Target, a Pseudomonadota inosine/xanthosine triphosphatase: MATIVVASKNPVKVGAVEEAFRAMMPEGDLAFVPVEVDSGVPDQPMGDEETRLGAITRAENARFVQTNAQFCVGLEGGIAVVEGQAYTFAWMAILDQAGTLSTSRSLMLPLPSEIMERVQAGVELGHAIDEVFGTTNIKHKGGAFGIFTDNRLTRKSVYVDTLIAALVPFTNPVFGSA

Starting minibinder, 66 residues: MTVEERLRDLAQQWHQVAYGGGDRAALERLKRELKALFDESPGLDPRVRRIFAFYLREMEEELAEQ

A model of the two together, with the target as the first chain:
């Protein structure tokens, strides 16, 4: 049995990790263990570098404690502003038992100005969406991806695709480390 | 075992119990043991101290919700 530590207890993140690993390792006997860890970055990371660091730090902090895990997975959502337009995205980090790290970034979704105003005032993205749209705990559900696309995209499906991409160096022998 | 190794072992046990059925008495005991060892260890590397301070806070919050 291979233990996969998920460095978050958010059920959308945990479910996405389960789906991605089972898709890429269908023959594996996998157990998924959610653990909350410090990200080492602000609650709302800004820009690719800070968001990616948050994902990596989560995976590293989980691995630091869970030394028997075959994989530790960090997921961090973030926001970037490009020419005045705000976007949301996430970085994924997968760290194996040998210390090999793979990262991948999701697609970016445009955000309306009302959401960005709240984020700039210090409100985390999920809470900002809840305030503007009257939802409850949206970060545990479809998130901005689901709301703004009428569920054509969901937070989970976007995360699954991004995690599959991050798993490629561990599952494809062309990379030479699987 | 070093202090760091003992902290890891306690945290791993806590998560195993929490994931495996959540026996509250065991969770409370393991959290108390981890906190006692943490409080006795002022010389920990700052990164290590931050990691386990975070785990202790999460454990306290989870037990308070139950």
């Amino acid at each position: 049995m291979a233990t996969i530590v998920v460095a978050s207890k958010n059920p959308v993140k945990v479910g996405a990790v389960e789906e991605a690993f089972r898709a890429m390792m269908p023959e594996g006997d996998l157990a998924f263990v959610p653990v909350e860890v410090d990200s080492g970055v602000p609650d709302q990371p800004m820009g690719d570098e800070e968001t990616r660091l948050g994902a990596i730090t989560r995976a590293e902090n989980a691995r630091f404690v869970q030394t028997n895990a075959q994989f530790c997975v960090g997921l961090e959502g973030g926001i970037a502003v490009v020419e005045g337009q705000a976007y949301t995205f996430a970085w994924m980090a997968i760290l194996d038992q040998a210390g090999t790290l793979s990262t991948s970034r999701s697609l970016m979704l445009p955000l309306p100005s009302e959401i960005m105003e709240r984020v700039q005032a210090g409100v985390e993205l999920g809470h900002a969406i809840d305030e503007v749209f009257g939802t409850t705990n949206i970060k545990h559900k479809g998130g901005a991806f689901g709301i703004f696309t009428d569920n054509r995209l969901t937070r989970k499906s976007v995360y699954v695709d991004t995690l599959i991409a991050a798993l490629v160096p561990f599952t494809n022998p062309v990379f030479g480390s699987a | 075992m070093t202090v760091e190794e003992r902290l890891r072992d306690l945290a791993q046990q806590w998560h195993q119990v929490a994931y495996g059925g959540g026996d509250r008495a065991a969770l409370e005991r393991l959290k108390r043991e981890l906190k006692a060892l943490f409080d006795e260890s002022p010389g920990l590397d700052p990164r290590v101290r931050r990691i386990f301070a975070f785990y202790l806070r999460e454990m306290e919050e989870e037990l308070a919700e139950q």

The site of interest on the target includes loop residues Lys9, Val35, Glu36, Val37, Asp38 and Thr67, and helical residues Glu60, Asn61, Phe64 and Val65. All structures and binding effects here are inferred by computation, not observed.

Each design makes swaps in the parent sequence, the best binder so far, and is compared with it. The first parent is the starting minibinder, which has no reliable placement on the target.

## Design 1: Phe54→Asn

Note: Phe54→Asn is expected to weaken the complex with the target. The swap replaces an aromatic ring in binder helix 3 with a small polar amide. Neither version docks convincingly, so contacts cannot explain the difference. The parent stays.

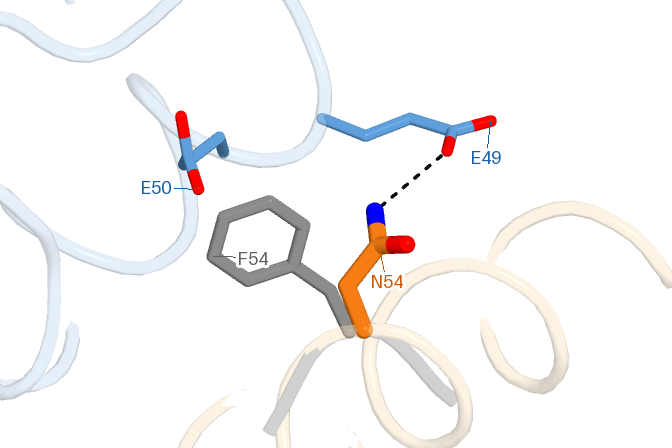
Phe54→Asn with target Glu49 and Glu50, showing the old side chain in gray, the new one in orange and target residues in blue. Dashes in these pictures mark polar contacts in a single prediction; the description keeps to bonds found in a majority of the models.

## Design 2: Trp14→Tyr, His15→Gln, Ala25→Glu

The predicted grip of the Trp14→Tyr, His15→Gln, Ala25→Glu variant on the target loosens. Two swaps change neighbors in helix 1, and the third adds a negative charge to helix 2. The placement is still uncertain, and no single swap can be blamed. None is carried into the next parent.

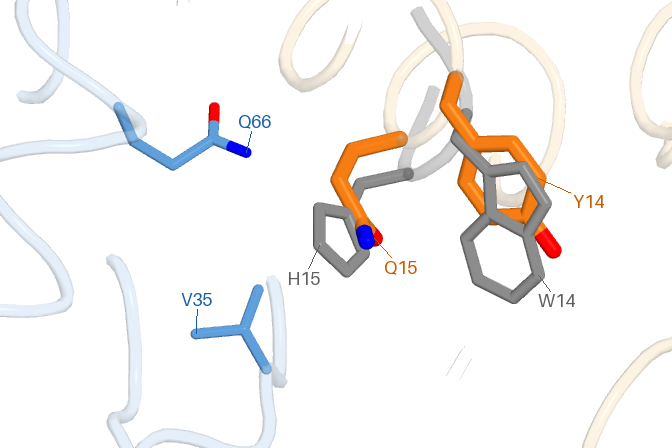
Trp14→Tyr and His15→Gln with target Val35 and Gln66.

## Design 3: His15→Gln, Arg49→Glu, Glu58→Lys

With His15→Gln, Arg49→Glu and Glu58→Lys introduced, the predicted affinity for the target rises sharply. A well-defined pose appears. In helix 1, binder Gln15 hydrogen-bonds to target Lys9 and the backbone of Glu36, and rests against Val35. In helix 3, binder Lys58 forms a salt bridge with target Glu36, which the old glutamate would be expected to repel. Binder Glu49 makes no lasting contact.

The swaps share the credit, although Gln15 did not suffice in design 2. This design becomes the parent sequence.

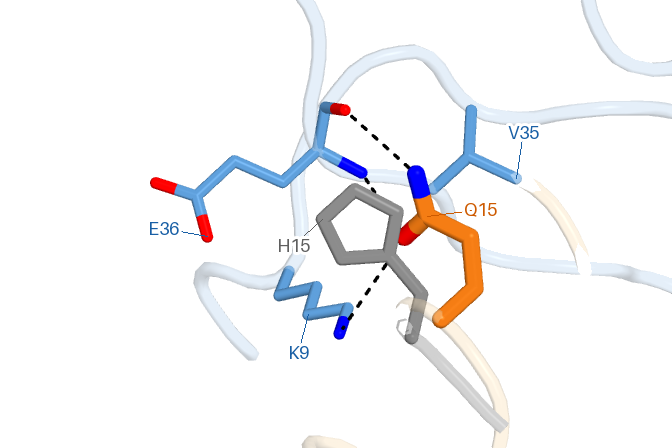
His15→Gln with target Lys9, Val35 and Glu36.

## Design 4: Gln15→Glu, Ala18→Trp, Tyr19→Lys

Predicted affinity class for Gln15→Glu, Ala18→Trp and Tyr19→Lys: compromised. All three sit in helix 1. Binder Glu15 stays against target Val35 and forms a salt bridge with Lys9, but loses the hydrogen bond to the Glu36 backbone. Unlike glutamine, a charged glutamate has no side-chain hydrogen to donate. Binder Trp18 only grazes target Lys9, which Ala18 did not reach, and position 19 trades a faint contact with Lys9 for one with Ala31.

Other contacts shift too. Binder Arg8 and Val48 gain packing on target Phe64, and binder Glu62 pairs with Lys9, while Leu7, Arg8 and Trp14 leave target Phe64, Val65 and Glu36, respectively. The new salt bridges apparently do not repay the losses, and the parent stays.

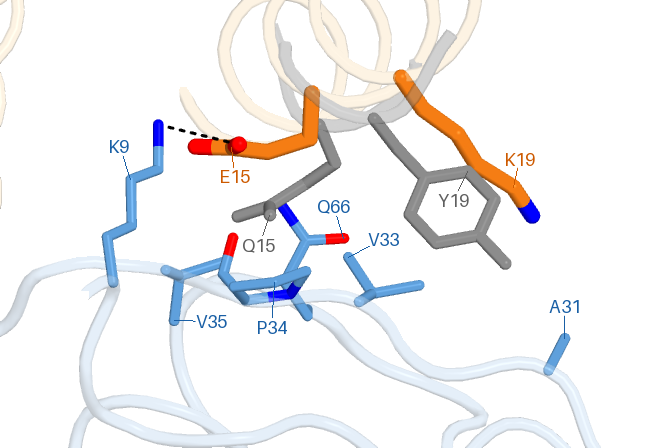
Gln15→Glu and Tyr19→Lys with target Lys9, Ala31, Val33, Pro34, Val35 and Gln66.

## Design 5: Gln15→Leu

Note: Gln15→Leu is expected to weaken the complex greatly. This one swap leaves the binder without a dependable pose. Leucine could plausibly pack against target Val35, but its side chain cannot hydrogen-bond to Lys9 or the Glu36 backbone. Position 15 therefore seems to need polar chemistry as well as bulk. Gln15 is retained.

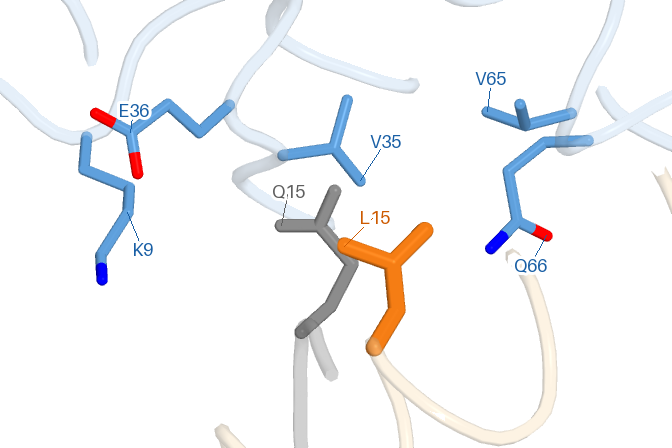
Gln15→Leu with target Lys9, Val35, Glu36, Val65 and Gln66.

## Design 6: Arg8→Glu, Ala18→Asp, Arg57→Lys

The modelled grip of the Arg8→Glu, Ala18→Asp, Arg57→Lys variant loosens considerably. In the parent, Arg8 in helix 1 hydrogen-bonds to the backbone of target Phe64 and lies against Val65 and Thr67. Binder Ala18 has no stable contact, and Arg57 in helix 3 only brushes target Asp38.

The variant has no trustworthy placement. Losing arginine's reach and hydrogen-bond donors at position 8 is a likely cause, though the added negative charge at 18 may also count. The parent stays.

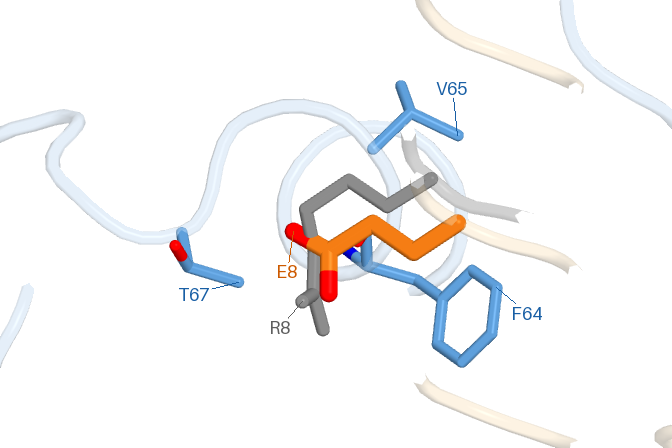
Arg8→Glu with target Phe64, Val65 and Thr67.

## Design 7: Trp14→Gln, Tyr19→His, Phe54→Tyr

With Trp14→Gln, Tyr19→His and Phe54→Tyr introduced, computed affinity falls steeply. The parent sets two rings against the same target loop: Trp14 on Glu36, and Phe54 along Glu36, Val37 and Asp38. Binder Tyr19 just reaches target Lys9.

The variant no longer docks reliably. Glutamine removes a broad packing surface, and the hydroxyl of Tyr54 may be hard to accommodate, but these effects cannot be separated. The swaps are dropped.

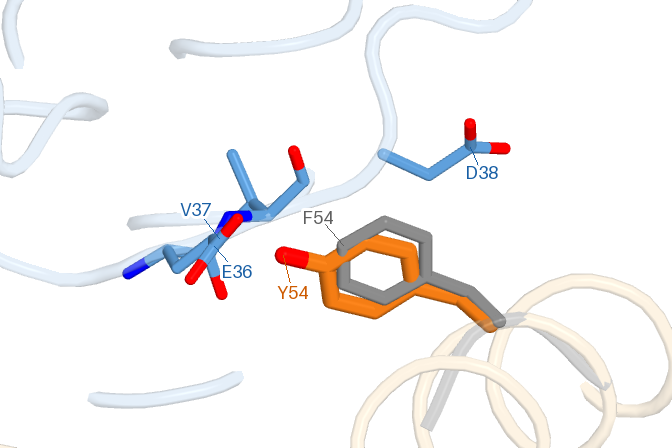
Phe54→Tyr with target Glu36, Val37 and Asp38.

## Design 8: Ile51→Gly

Predicted affinity class for Ile51→Gly: severely compromised. Ile51 in binder helix 3 packs against target Phe64, and with glycine there the pose becomes uncertain. Glycine both removes the hydrophobic side chain and tends to destabilize helices, so either packing or helix shape could be responsible. Ile51 is retained.

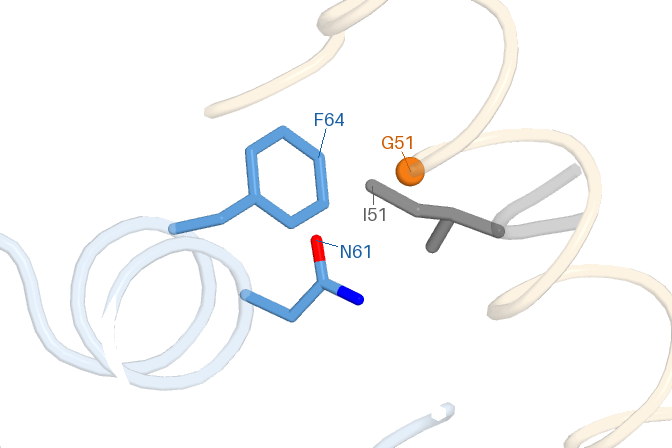
Ile51→Gly with target Asn61 and Phe64.

## Design 9: Arg8→Asn, Gln12→Tyr, Arg47→Leu

Note: Arg8→Asn, Gln12→Tyr and Arg47→Leu together are expected to weaken the complex substantially. Each replaces a residue that bonds to the target's main chain: Arg8 to Phe64, Gln12 in helix 1 to Val65, and Arg47 in helix 3 to Glu60. Binder Arg47 also hydrogen-bonds to target Asn61.

No clear pose survives. Asparagine is short, tyrosine bulky and leucine nonpolar, so each may fail to reproduce the original bond. The parent stays.

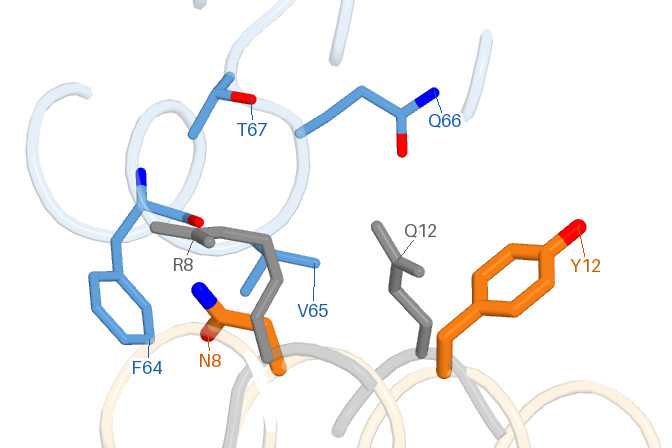
Arg8→Asn and Gln12→Tyr with target Phe64, Val65, Gln66 and Thr67.

## Design 10: Gln12→Ala, Arg47→Asn, Arg57→Ile

The predicted grip of the Gln12→Ala, Arg47→Asn, Arg57→Ile variant loosens markedly. The binder again cannot be placed with confidence, this time with Arg8 intact. Alanine cannot make Gln12's bond to target Val65, and asparagine may be too short to bridge target Glu60 and Asn61. These losses seem more serious than that of Arg57's marginal contact with target Asp38, though none is isolated. The parent stays.

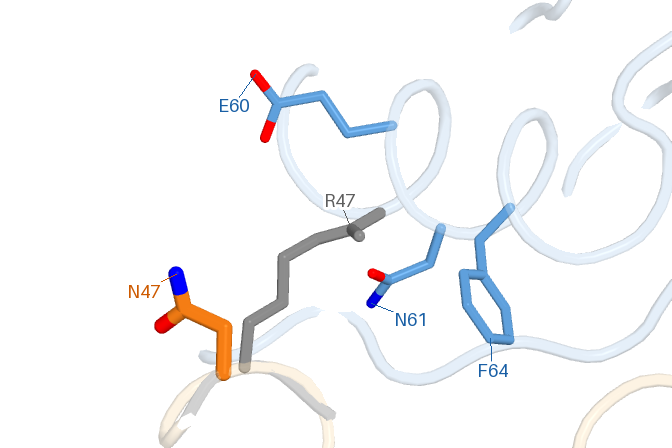
Arg47→Asn with target Glu60, Asn61 and Phe64.

## Design 11: Gln12→Val, Phe54→Tyr

With Gln12→Val and Phe54→Tyr introduced, modelled affinity drops steeply. The defined pose is lost. Valine offers no side-chain hydrogen bond to the target Val65 backbone and is poorly suited to a helix, while tyrosine alters the ring lying along target Glu36 to Asp38. Both positions have changed in earlier designs that lost the pose, but never alone, so either could be at fault. Neither swap is kept.

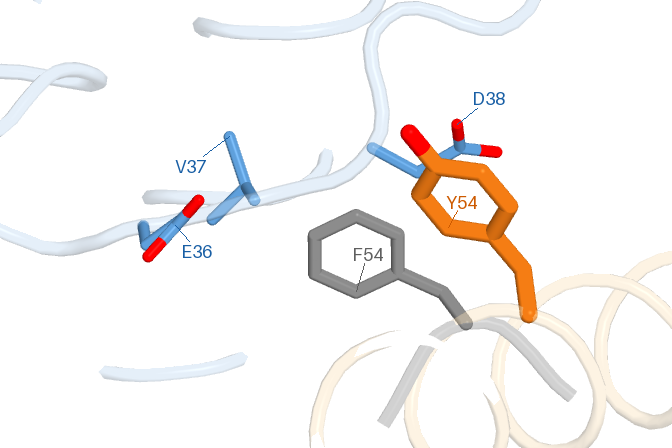
Phe54→Tyr with target Glu36, Val37 and Asp38.

## Design 12: Glu4→Asp, Gln12→Asp

Predicted affinity class for Glu4→Asp and Gln12→Asp: compromised. The pose holds, and in helix 1 Asp4 packs against target Phe64 as Glu4 did. Binder Asp12 gives up the bond to the target Val65 backbone and bonds to Gln66 instead. A small polar residue can thus find a partner here, but the substitute bond appears less useful, and the shorter side chain at 4 may contribute. The parent stays.

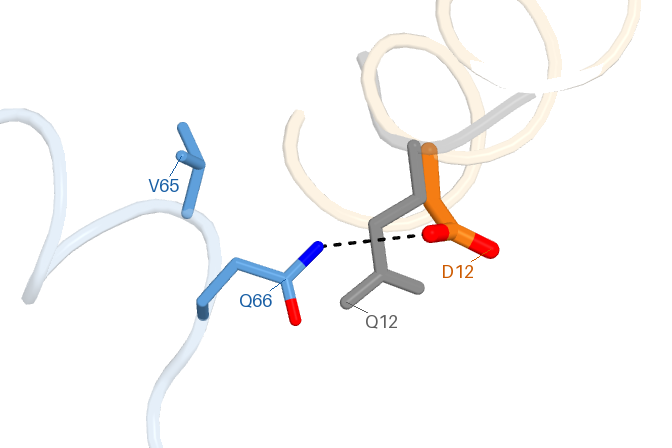
Gln12→Asp with target Val65 and Gln66.

## Design 13: Trp14→Tyr

Note: Trp14→Tyr is expected to strengthen the complex with the target. Where tryptophan only packed against target Glu36, tyrosine hydrogen-bonds to it. A ring tipped with a hydroxyl plausibly suits this acidic residue better. Binder Arg8 also gains packing on target Phe64, while binder Glu62 comes near the like charge of Glu36.

The same swap appeared in design 2, with other companions and a different parent, so that outcome was a poor guide to its effect here. This design becomes the parent sequence.

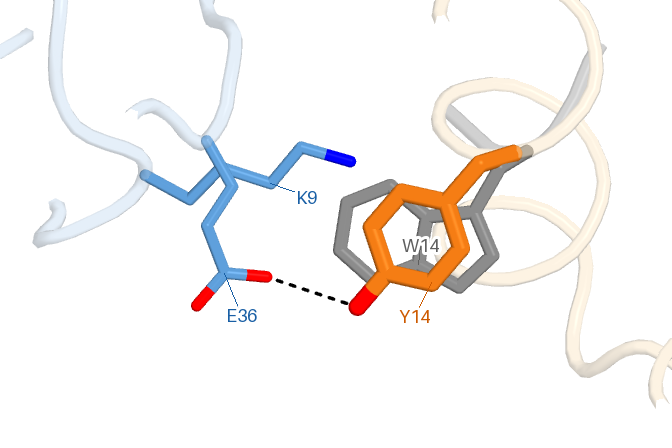
Trp14→Tyr with target Lys9 and Glu36.

## Design 14: Glu5→Asp, Asp9→Ser, Met59→Thr

The computed grip of the Glu5→Asp, Asp9→Ser, Met59→Thr variant tightens. Binder positions 5 and 9 in helix 1 and 59 in helix 3 have no consistent target contact before or after. Binder Glu62 is no longer close to target Glu36, which may ease repulsion, but direct contacts do not explain the gain. All three swaps enter the parent sequence.

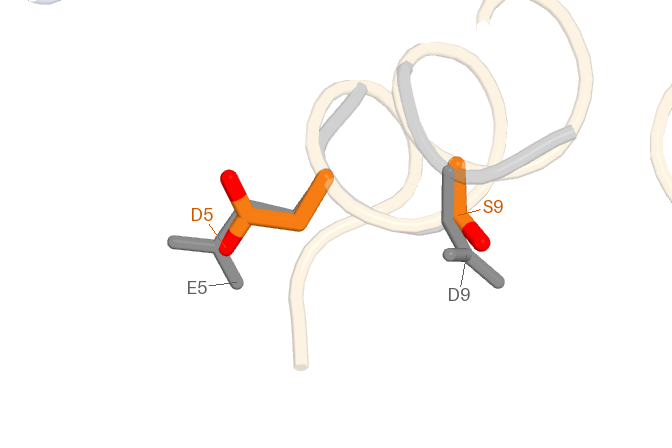
Glu5→Asp and Asp9→Ser, with no target residue near enough to draw.

## Design 15: Tyr19→Ala, Leu56→Ile

With Tyr19→Ala and Leu56→Ile introduced, predicted affinity rises. In helix 1, Tyr19 had been packing against target Lys9, and alanine gives that up. Position 56 in helix 3 stays out of steady contact. Binder Glu62 also returns to the vicinity of target Glu36, so the contacts leave this improvement unexplained. Both swaps are kept.

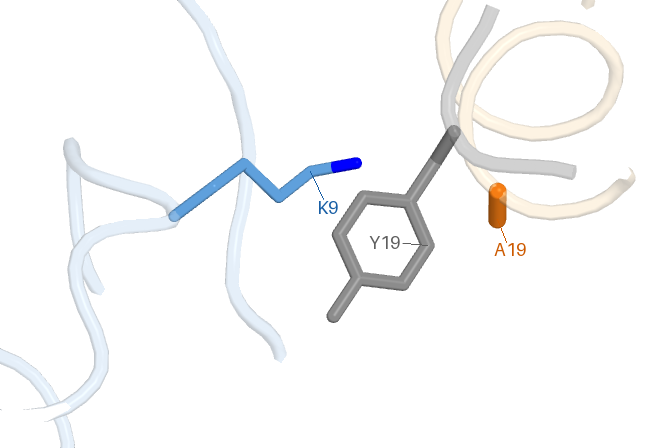
Tyr19→Ala with target Lys9.

## The final binder

Design 15 is the best overall, with a confidently modelled interface and far better predicted binding than the start. It accumulates the swaps of designs 3, 13, 14 and 15.

Final sequence: MTVEDRLRSLAQQYQQVAAGGGDRAALERLKRELKALFDESPGLDPRVERIFAFYIRKTEEELAEQ

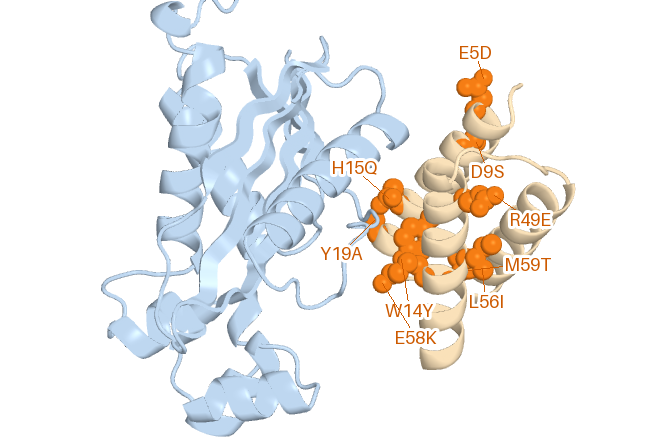
The final complex, with the target in pale blue, the binder in pale orange and side chains that differ from the start as orange spheres.

## What this target wants

The predictions favor a binder whose helices 1 and 3 cover two patches. On the target loop from Val35 to Asp38, Glu36 is the hub. Its side chain suits a hydroxyl-bearing ring at binder position 14 and a positive charge at 58, as in Tyr14 and Lys58. Its backbone takes hydrogen bonds from binder Gln15 and Tyr55, while binder Phe54 lies along the loop.

At the other patch, target Phe64 favors packing from binder Ile51, Leu7, Glu4 and Arg8. Long hydrogen-bond donors, binder Arg8 and Gln12, reach the backbone of target Phe64 and Val65. Binder Arg47's bonds and Gln15's bond to target Lys9 are absent from the final interface, so their importance is less certain.

The clearest things to avoid in these predictions are leucine at binder position 15 and glycine at 51, each tested alone. Combined swaps also argue against replacing Arg8 or Gln12, adding a hydroxyl to Phe54, or trading Gln15's backbone bond for a salt bridge. Binder Glu62 remains near the like-charged target Glu36, and whether changing it would help is untested.